# Fitting a minibinder to a TIGR04076 family protein

A phenylalanine side chain stood out from a helix of the target, a bacterial TIGR04076 family protein. In the starting model, a 63-residue minibinder laid its helix against this ring and ran its first strand beside a neighbouring target loop. All structures and binding outcomes described here were computed, not measured.

Target sequence: MAVTFPKIGNQVIAKVIGMQNDCTIGMKVGDEFELSVHQCGNFCGYFYHNLFNWVTTLQFGGTFPLFENPDIQVWDCPNAKNRVQVELKRIKR

Starting binder sequence: GGYFVILVDAEDVPDFKNNVSELLELNGRDPEKFVKRVEKKKEKYKDSPYIYFVFDSRFDLVN

Predicted starting complex, target first:
Amino acid sequence: MAVTFPKIGNQVIAKVIGMQNDCTIGMKVGDEFELSVHQCGNFCGYFYHNLFNWVTTLQFGGTFPLFENPDIQVWDCPNAKNRVQVELKRIKR
Amino acid sequence: GGYFVILVDAEDVPDFKNNVSELLELNGRDPEKFVKRVEKKKEKYKDSPYIYFVFDSRFDLVN
């Protein structure tokens, strides 16, 4: 049995690209997660909560004027010790 | 509750409107009020390169 997620707006992929210490829940550099208003998969819940505004901005066609490429963003997790870093990438459908 | 903000390039507002309307319909809601408010904001801010939208946690537009 599987859940299915509506395909609304753009696809957003979070890729783990760095960390200073091991992720609390075991995410690894290179791991990818599809994120949306409906979906976080096995991505860290605390990190996802902090990213929600950015994920919804990307998914629904918003923009970030201060970034050279608004389709790609890099964010650190809220754990200052581990500093897991992800790249959010918007993929237009 | 809480609020979140989506800033949209004026030229992308039509696609934004359609995508949010699709979400509202999936939630069993009629998007007509949302669509009308988007059109009013588009006209009010027609000379601005950006329009921002504030939503509560139910995806109700509050600005």

The ring belonged to target Phe60. Each variant of the binder was built on the best design so far, called the baseline, and its edits were carried forward only if it ranked higher.

## The binder helix and the strand edge

The first edit, Phe16 to Leu, replaced a ring on the binder helix that rested against target Phe60. In the prediction, it came out level with the baseline. Leucine only grazed Phe60, while binder Phe4 gained contact with target Thr56, suggesting that close ring-to-ring packing was dispensable here.

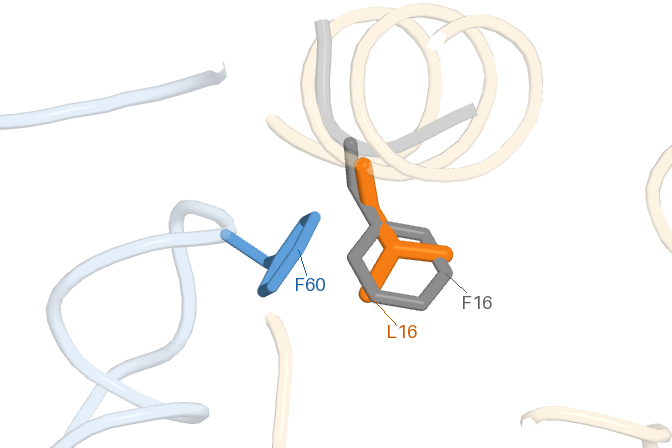
Phe16 to Leu beside target Phe60, with the old side chain in gray, the new one in orange and the target in blue. Here and below, any dashes link polar atoms that lie close in one sampled model; the description keeps to bonds found in a majority of the models.

Leu7 to Thr altered a strand residue that lay against target Thr63 and Pro65 and shared a backbone hydrogen bond with Thr63. Predicted recognition of the target continued unaltered. Threonine lost the packing against Thr63 but kept Pro65 and the hydrogen bond, which may have sufficed, since a bond between backbones needs no particular side chain.

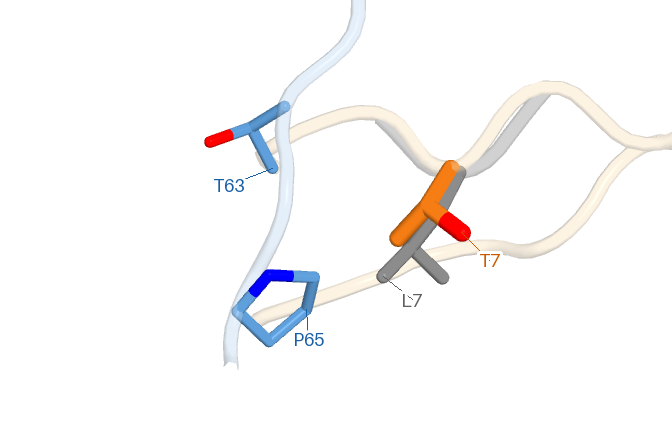
Leu7 to Thr, with target Thr63 and Pro65.

Leu7 to Tyr, at the same site, came with Asn27 to Glu, at a helix position with no steady target contact. The model expected binding to rise, and this variant became the baseline. Tyr7 kept leucine's contacts, Glu27 brushed target His38, and binder Tyr50 lost contact with target Thr63. Aromatic rings often sit well against proline, and glutamate can pair with histidine, so either edit could have helped.

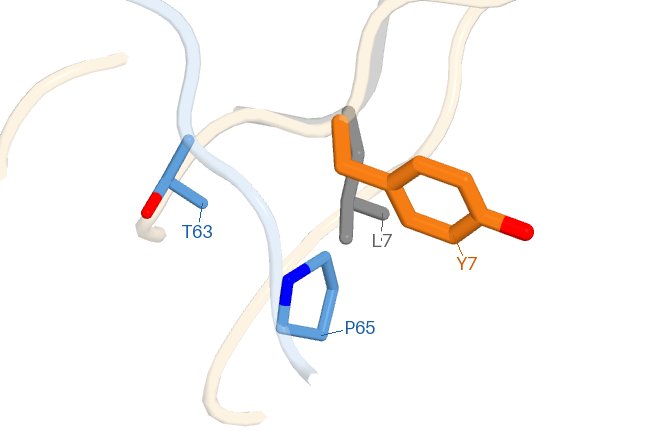
Leu7 to Tyr, with target Thr63 and Pro65.

Tyr7 to His and Tyr50 to Ala changed both binder tyrosines that touched target Pro65, the latter from the second strand. The variant showed reduced predicted binding and could not be placed reliably on the target. A smaller, more polar ring and a lone methyl group may have left the proline poorly covered, though neither edit was tested alone.

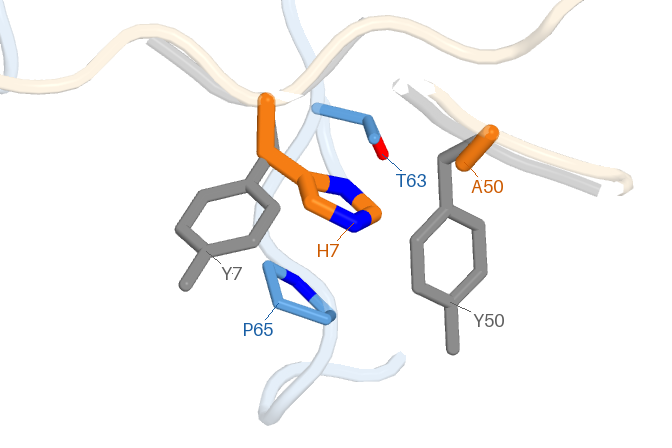
Tyr7 to His and Tyr50 to Ala, with target Thr63 and Pro65.

## The strand face against the target helix

Phe4 to Arg put a charge where the binder's first strand met target Phe52 and Asn53. The modelled arginine form gripped the target less tightly. Arg4 reached the same partners, but binder Ile6 lost contact with target Thr56. A charged group was probably a poorer neighbour for the target's nonpolar ring.

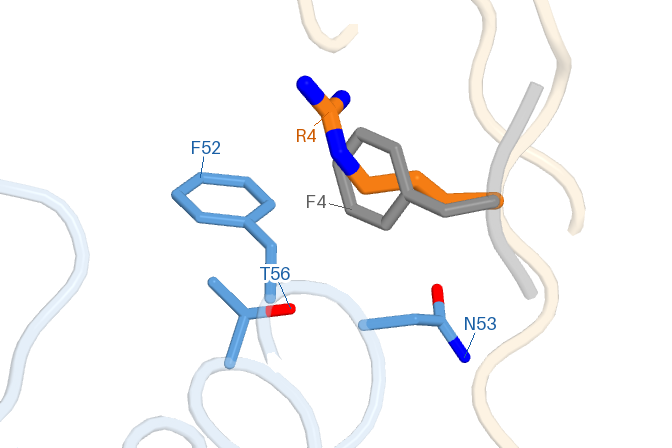
Phe4 to Arg, with target Phe52, Asn53 and Thr56.

Phe4 to Trp enlarged that same side chain, and Val20 to Leu enlarged a helix residue touching target Phe60. Their computed effect on binding was neutral. Both positions kept their partners, while binder Phe59 shifted from target Phe60 to Phe52. The extra nonpolar bulk seemed to fit without adding anything overall.

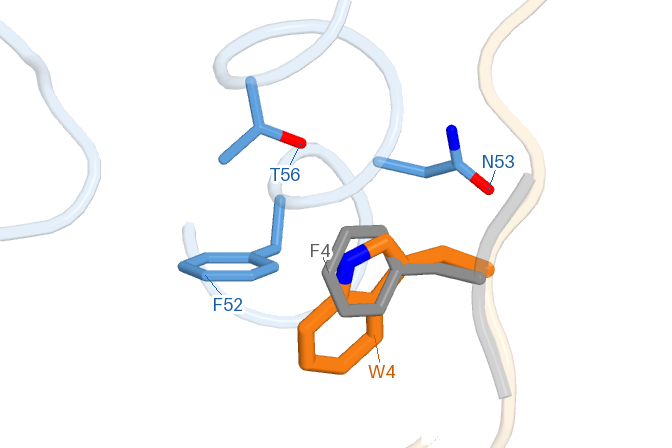
Phe4 to Trp, with target Phe52, Asn53 and Thr56.

Ile6 to Asp replaced a strand side chain nestled against Thr56 and Thr57 of the target helix. It came out behind the baseline in the prediction, with no dependable binding arrangement. The likely cost was exchanging nonpolar packing for a carboxylate that would have to shed water to fit. Aspartate also suits strands poorly.

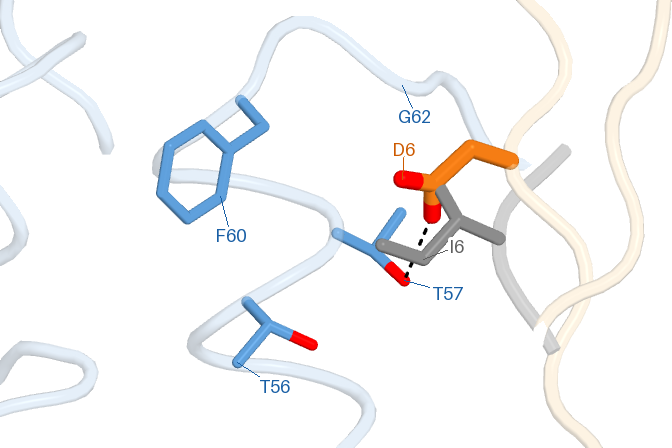
Ile6 to Asp, with target Thr56, Thr57, Phe60 and Gly62.

Val8 to His changed a strand residue that skimmed target Gly61, Gly62 and Thr63, while Phe59 to Leu changed a loop residue lying against target Thr56 and Phe60. Predicted recognition deteriorated sharply, and the binder's placement became uncertain. Histidine may have crowded the target loop, or leucine may have left a gap beside the target helix.

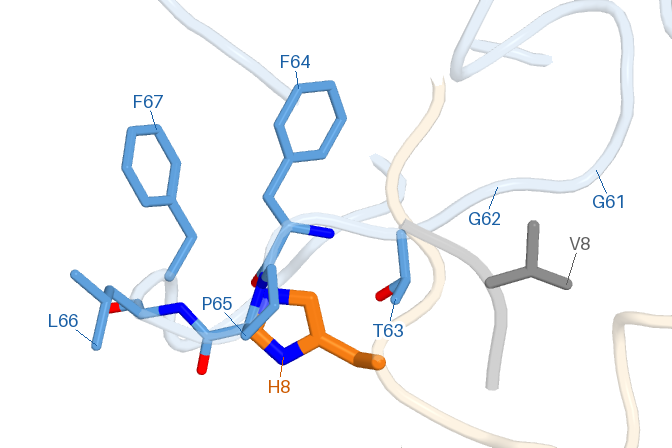
Val8 to His, laid onto the earlier design's pose, with target residues Gly61 through Phe67.

Ile6 to Thr and Phe16 to Val shrank the side chains facing the target's helical threonines and Phe60, respectively. The model expected binding to fall and found no convincing fit. Lost nonpolar surface at position 6 would agree with the aspartate result, but valine at 16, shorter than the tolerated leucine and less suited to a helix, could also have contributed.

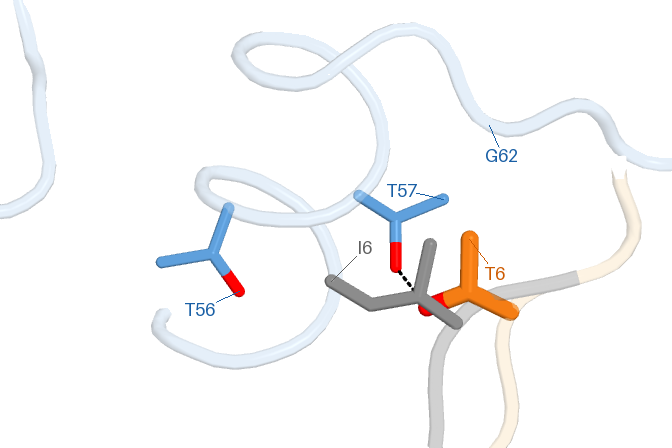
Ile6 to Thr, with target Thr56, Thr57 and Gly62.

## The rim of the interface

Asp15 to Glu lengthened a binder helix residue that had no lasting contact with the target. The variant showed improved predicted binding and became the baseline. Glu15 formed a hydrogen bond to target Asn10, and binder Asn19 gained one to the backbone of target Phe60. Since the charge was unchanged, the benefit plausibly came from longer reach or a better-seated helix.

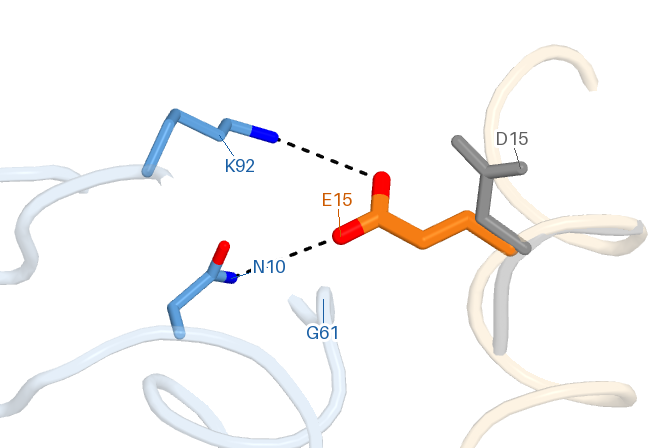
Asp15 to Glu, with target Asn10, Gly61 and Lys92.

Tyr50 to Phe removed the hydroxyl from a binder ring leaning on target Pro65. The phenylalanine form was predicted to grip just as tightly, so tyrosine stayed. The proline contact survived, suggesting that the hydroxyl contributed little.

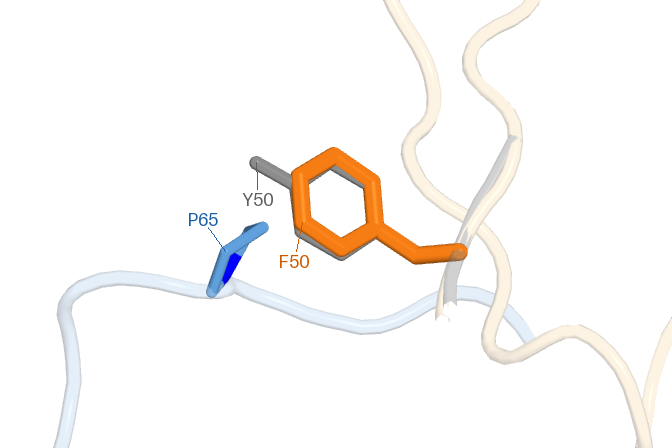
Tyr50 to Phe, with target Pro65.

## The helix face around target Phe60

Glu22 to Asn and Leu23 to His altered binder helix neighbours that touched target Ile8, with Leu23 also reaching target Phe60. Their computed effect was a reduction in binding. Asn22 made only glancing contact with Ile8, and His23 kept Phe60 alone. Binder Leu26 picked up Ile8, but this apparently did not offset the shorter side chain at 22 or the more polar one at 23.

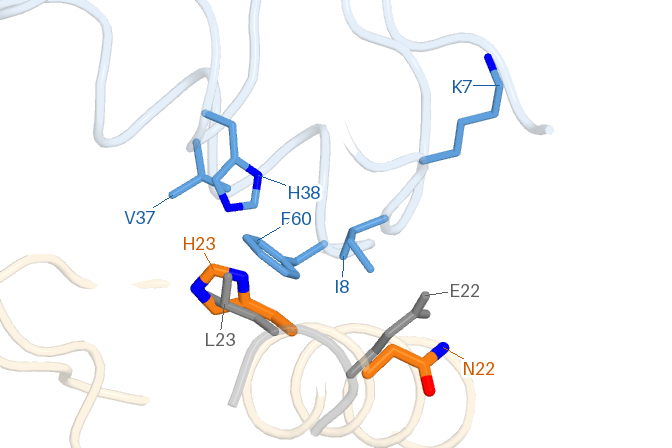
Glu22 to Asn and Leu23 to His, with target Ile8, Val37, His38 and Phe60.

Phe16 to Trp and Asn19 to Val both changed residues set against target Phe60, whose backbone Asn19 also bonded. The variant came out far behind the baseline in the prediction, without a trustworthy docked position. Tryptophan may have been too bulky, and valine's side chain cannot form a hydrogen bond, but this pair alone could not separate the effects.

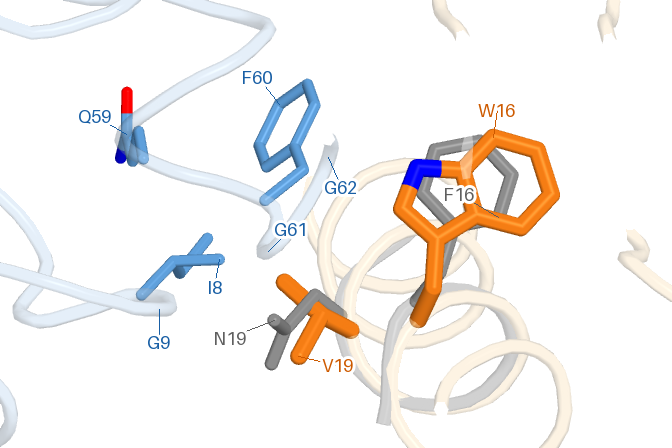
Phe16 to Trp and Asn19 to Val, with target Gly9, Gln59, Phe60 and Gly61.

Phe16 to Leu and Asn19 to Asp revisited the same positions. Modelled recognition deteriorated. Leu16 again grazed target Phe60, while Asp19 touched target Gly9 and Phe60 without the hydrogen bond. Leucine had been neutral on an earlier baseline, so suspicion fell on aspartate, which has asparagine's shape but cannot donate a hydrogen bond to a backbone carbonyl.

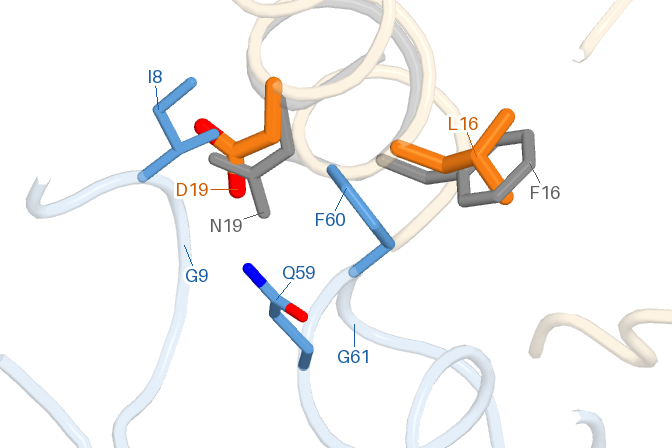
Phe16 to Leu and Asn19 to Asp, with target Gly9, Gln59, Phe60 and Gly61.

Asn19 to Val was then made alone, replacing the amide beside target Phe60. The model expected binding to fall steeply. Val19 lay against target Gly9 and Phe60, but the hydrogen bond was gone. A large loss therefore needed no tryptophan at 16, and probably reflected the missing bond together with valine's awkward branching in a helix.

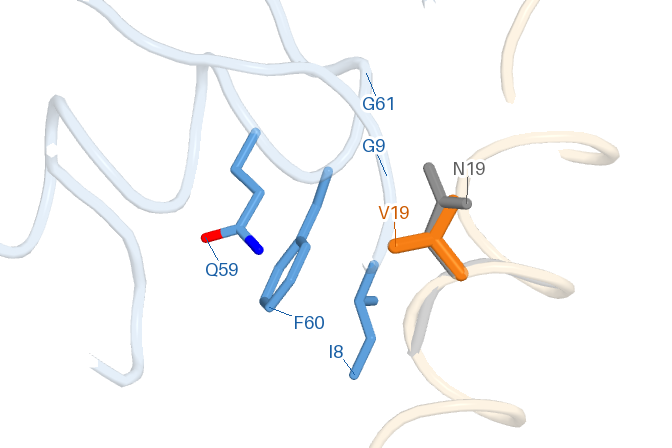
Asn19 to Val, with target Ile8, Gly9, Gln59, Phe60 and Gly61.

Leu23 to Phe enlarged the side chain touching target Ile8 and Phe60. This variant showed stronger predicted binding and became the baseline. Phe23 kept both partners and reached target Val37 and His38. Binder Leu26 also met target Ile8, and binder Glu27 formed a hydrogen bond to target His38. The nonpolar ring appeared to fill space that neither leucine nor histidine had occupied.

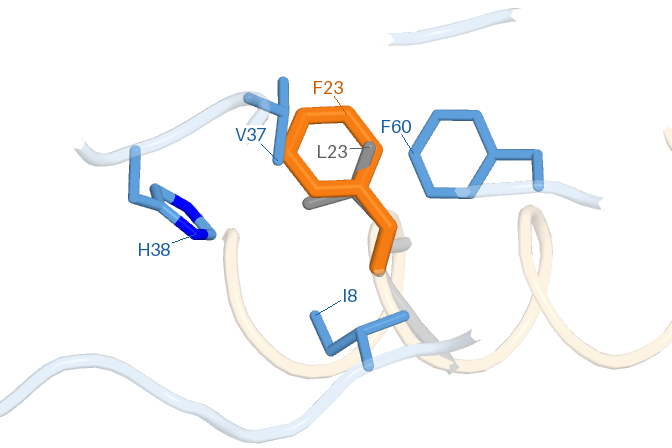
Leu23 to Phe, with target Ile8, Val37, His38 and Phe60.

## The flanks of the first strand

Phe4 to Ile changed the residue against target Phe52 and Asn53, and Asp9 to Lys reversed a charge beside target Thr63. This form was predicted to grip more tightly, and both edits were kept. Each position retained its partners, so the contacts did not explain the gain. Isoleucine's preference for strands and the altered charge were both possible causes.

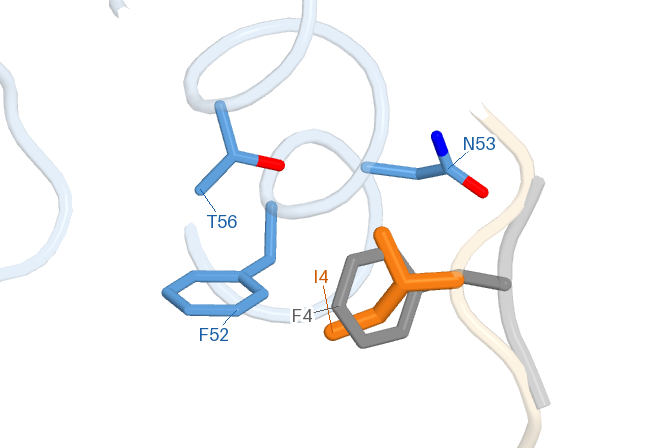
Phe4 to Ile, with target Phe52, Asn53 and Thr56.

## The whole interface

That variant was the best overall, with predicted binding far better than the start. It carried Phe4 to Ile, Leu7 to Tyr, Asp9 to Lys, Asp15 to Glu, Leu23 to Phe and Asn27 to Glu.

Final binder sequence: GGYIVIYVKAEDVPEFKNNVSEFLELEGRDPEKFVKRVEKKKEKYKDSPYIYFVFDSRFDLVN

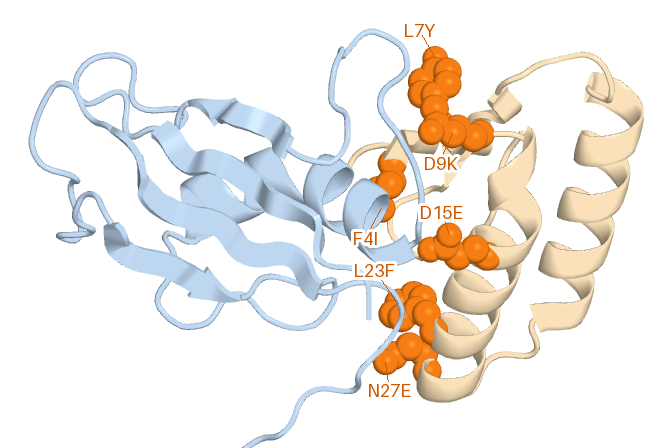
The final complex, with the target in pale blue, the binder in pale orange and side chains that differ from the start as orange spheres.

The predictions favored surrounding target Phe60 with nonpolar side chains at binder positions 16, 20, 23 and 59. The clearest preferences on the binder helix were Phe23 reaching toward target Val37 and His38, Asn19 bonding to the target backbone, and Glu15 reaching target Asn10. Along the first strand, they favored a backbone bond from position 7 to target Thr63 and nonpolar residues at 4 and 6, with rings at 7 and second-strand position 50 covering target Pro65. Binder Tyr7 with Glu27, and Ile4 with Lys9, were supported only as pairs.

The predictions disfavored arginine at binder position 4, aspartate at 6 and loss of the amide at 19. Paired edits also cautioned, less specifically, against histidine at 8 and against trading the nonpolar cover of target Ile8, Phe60 and Pro65 for smaller or more polar side chains.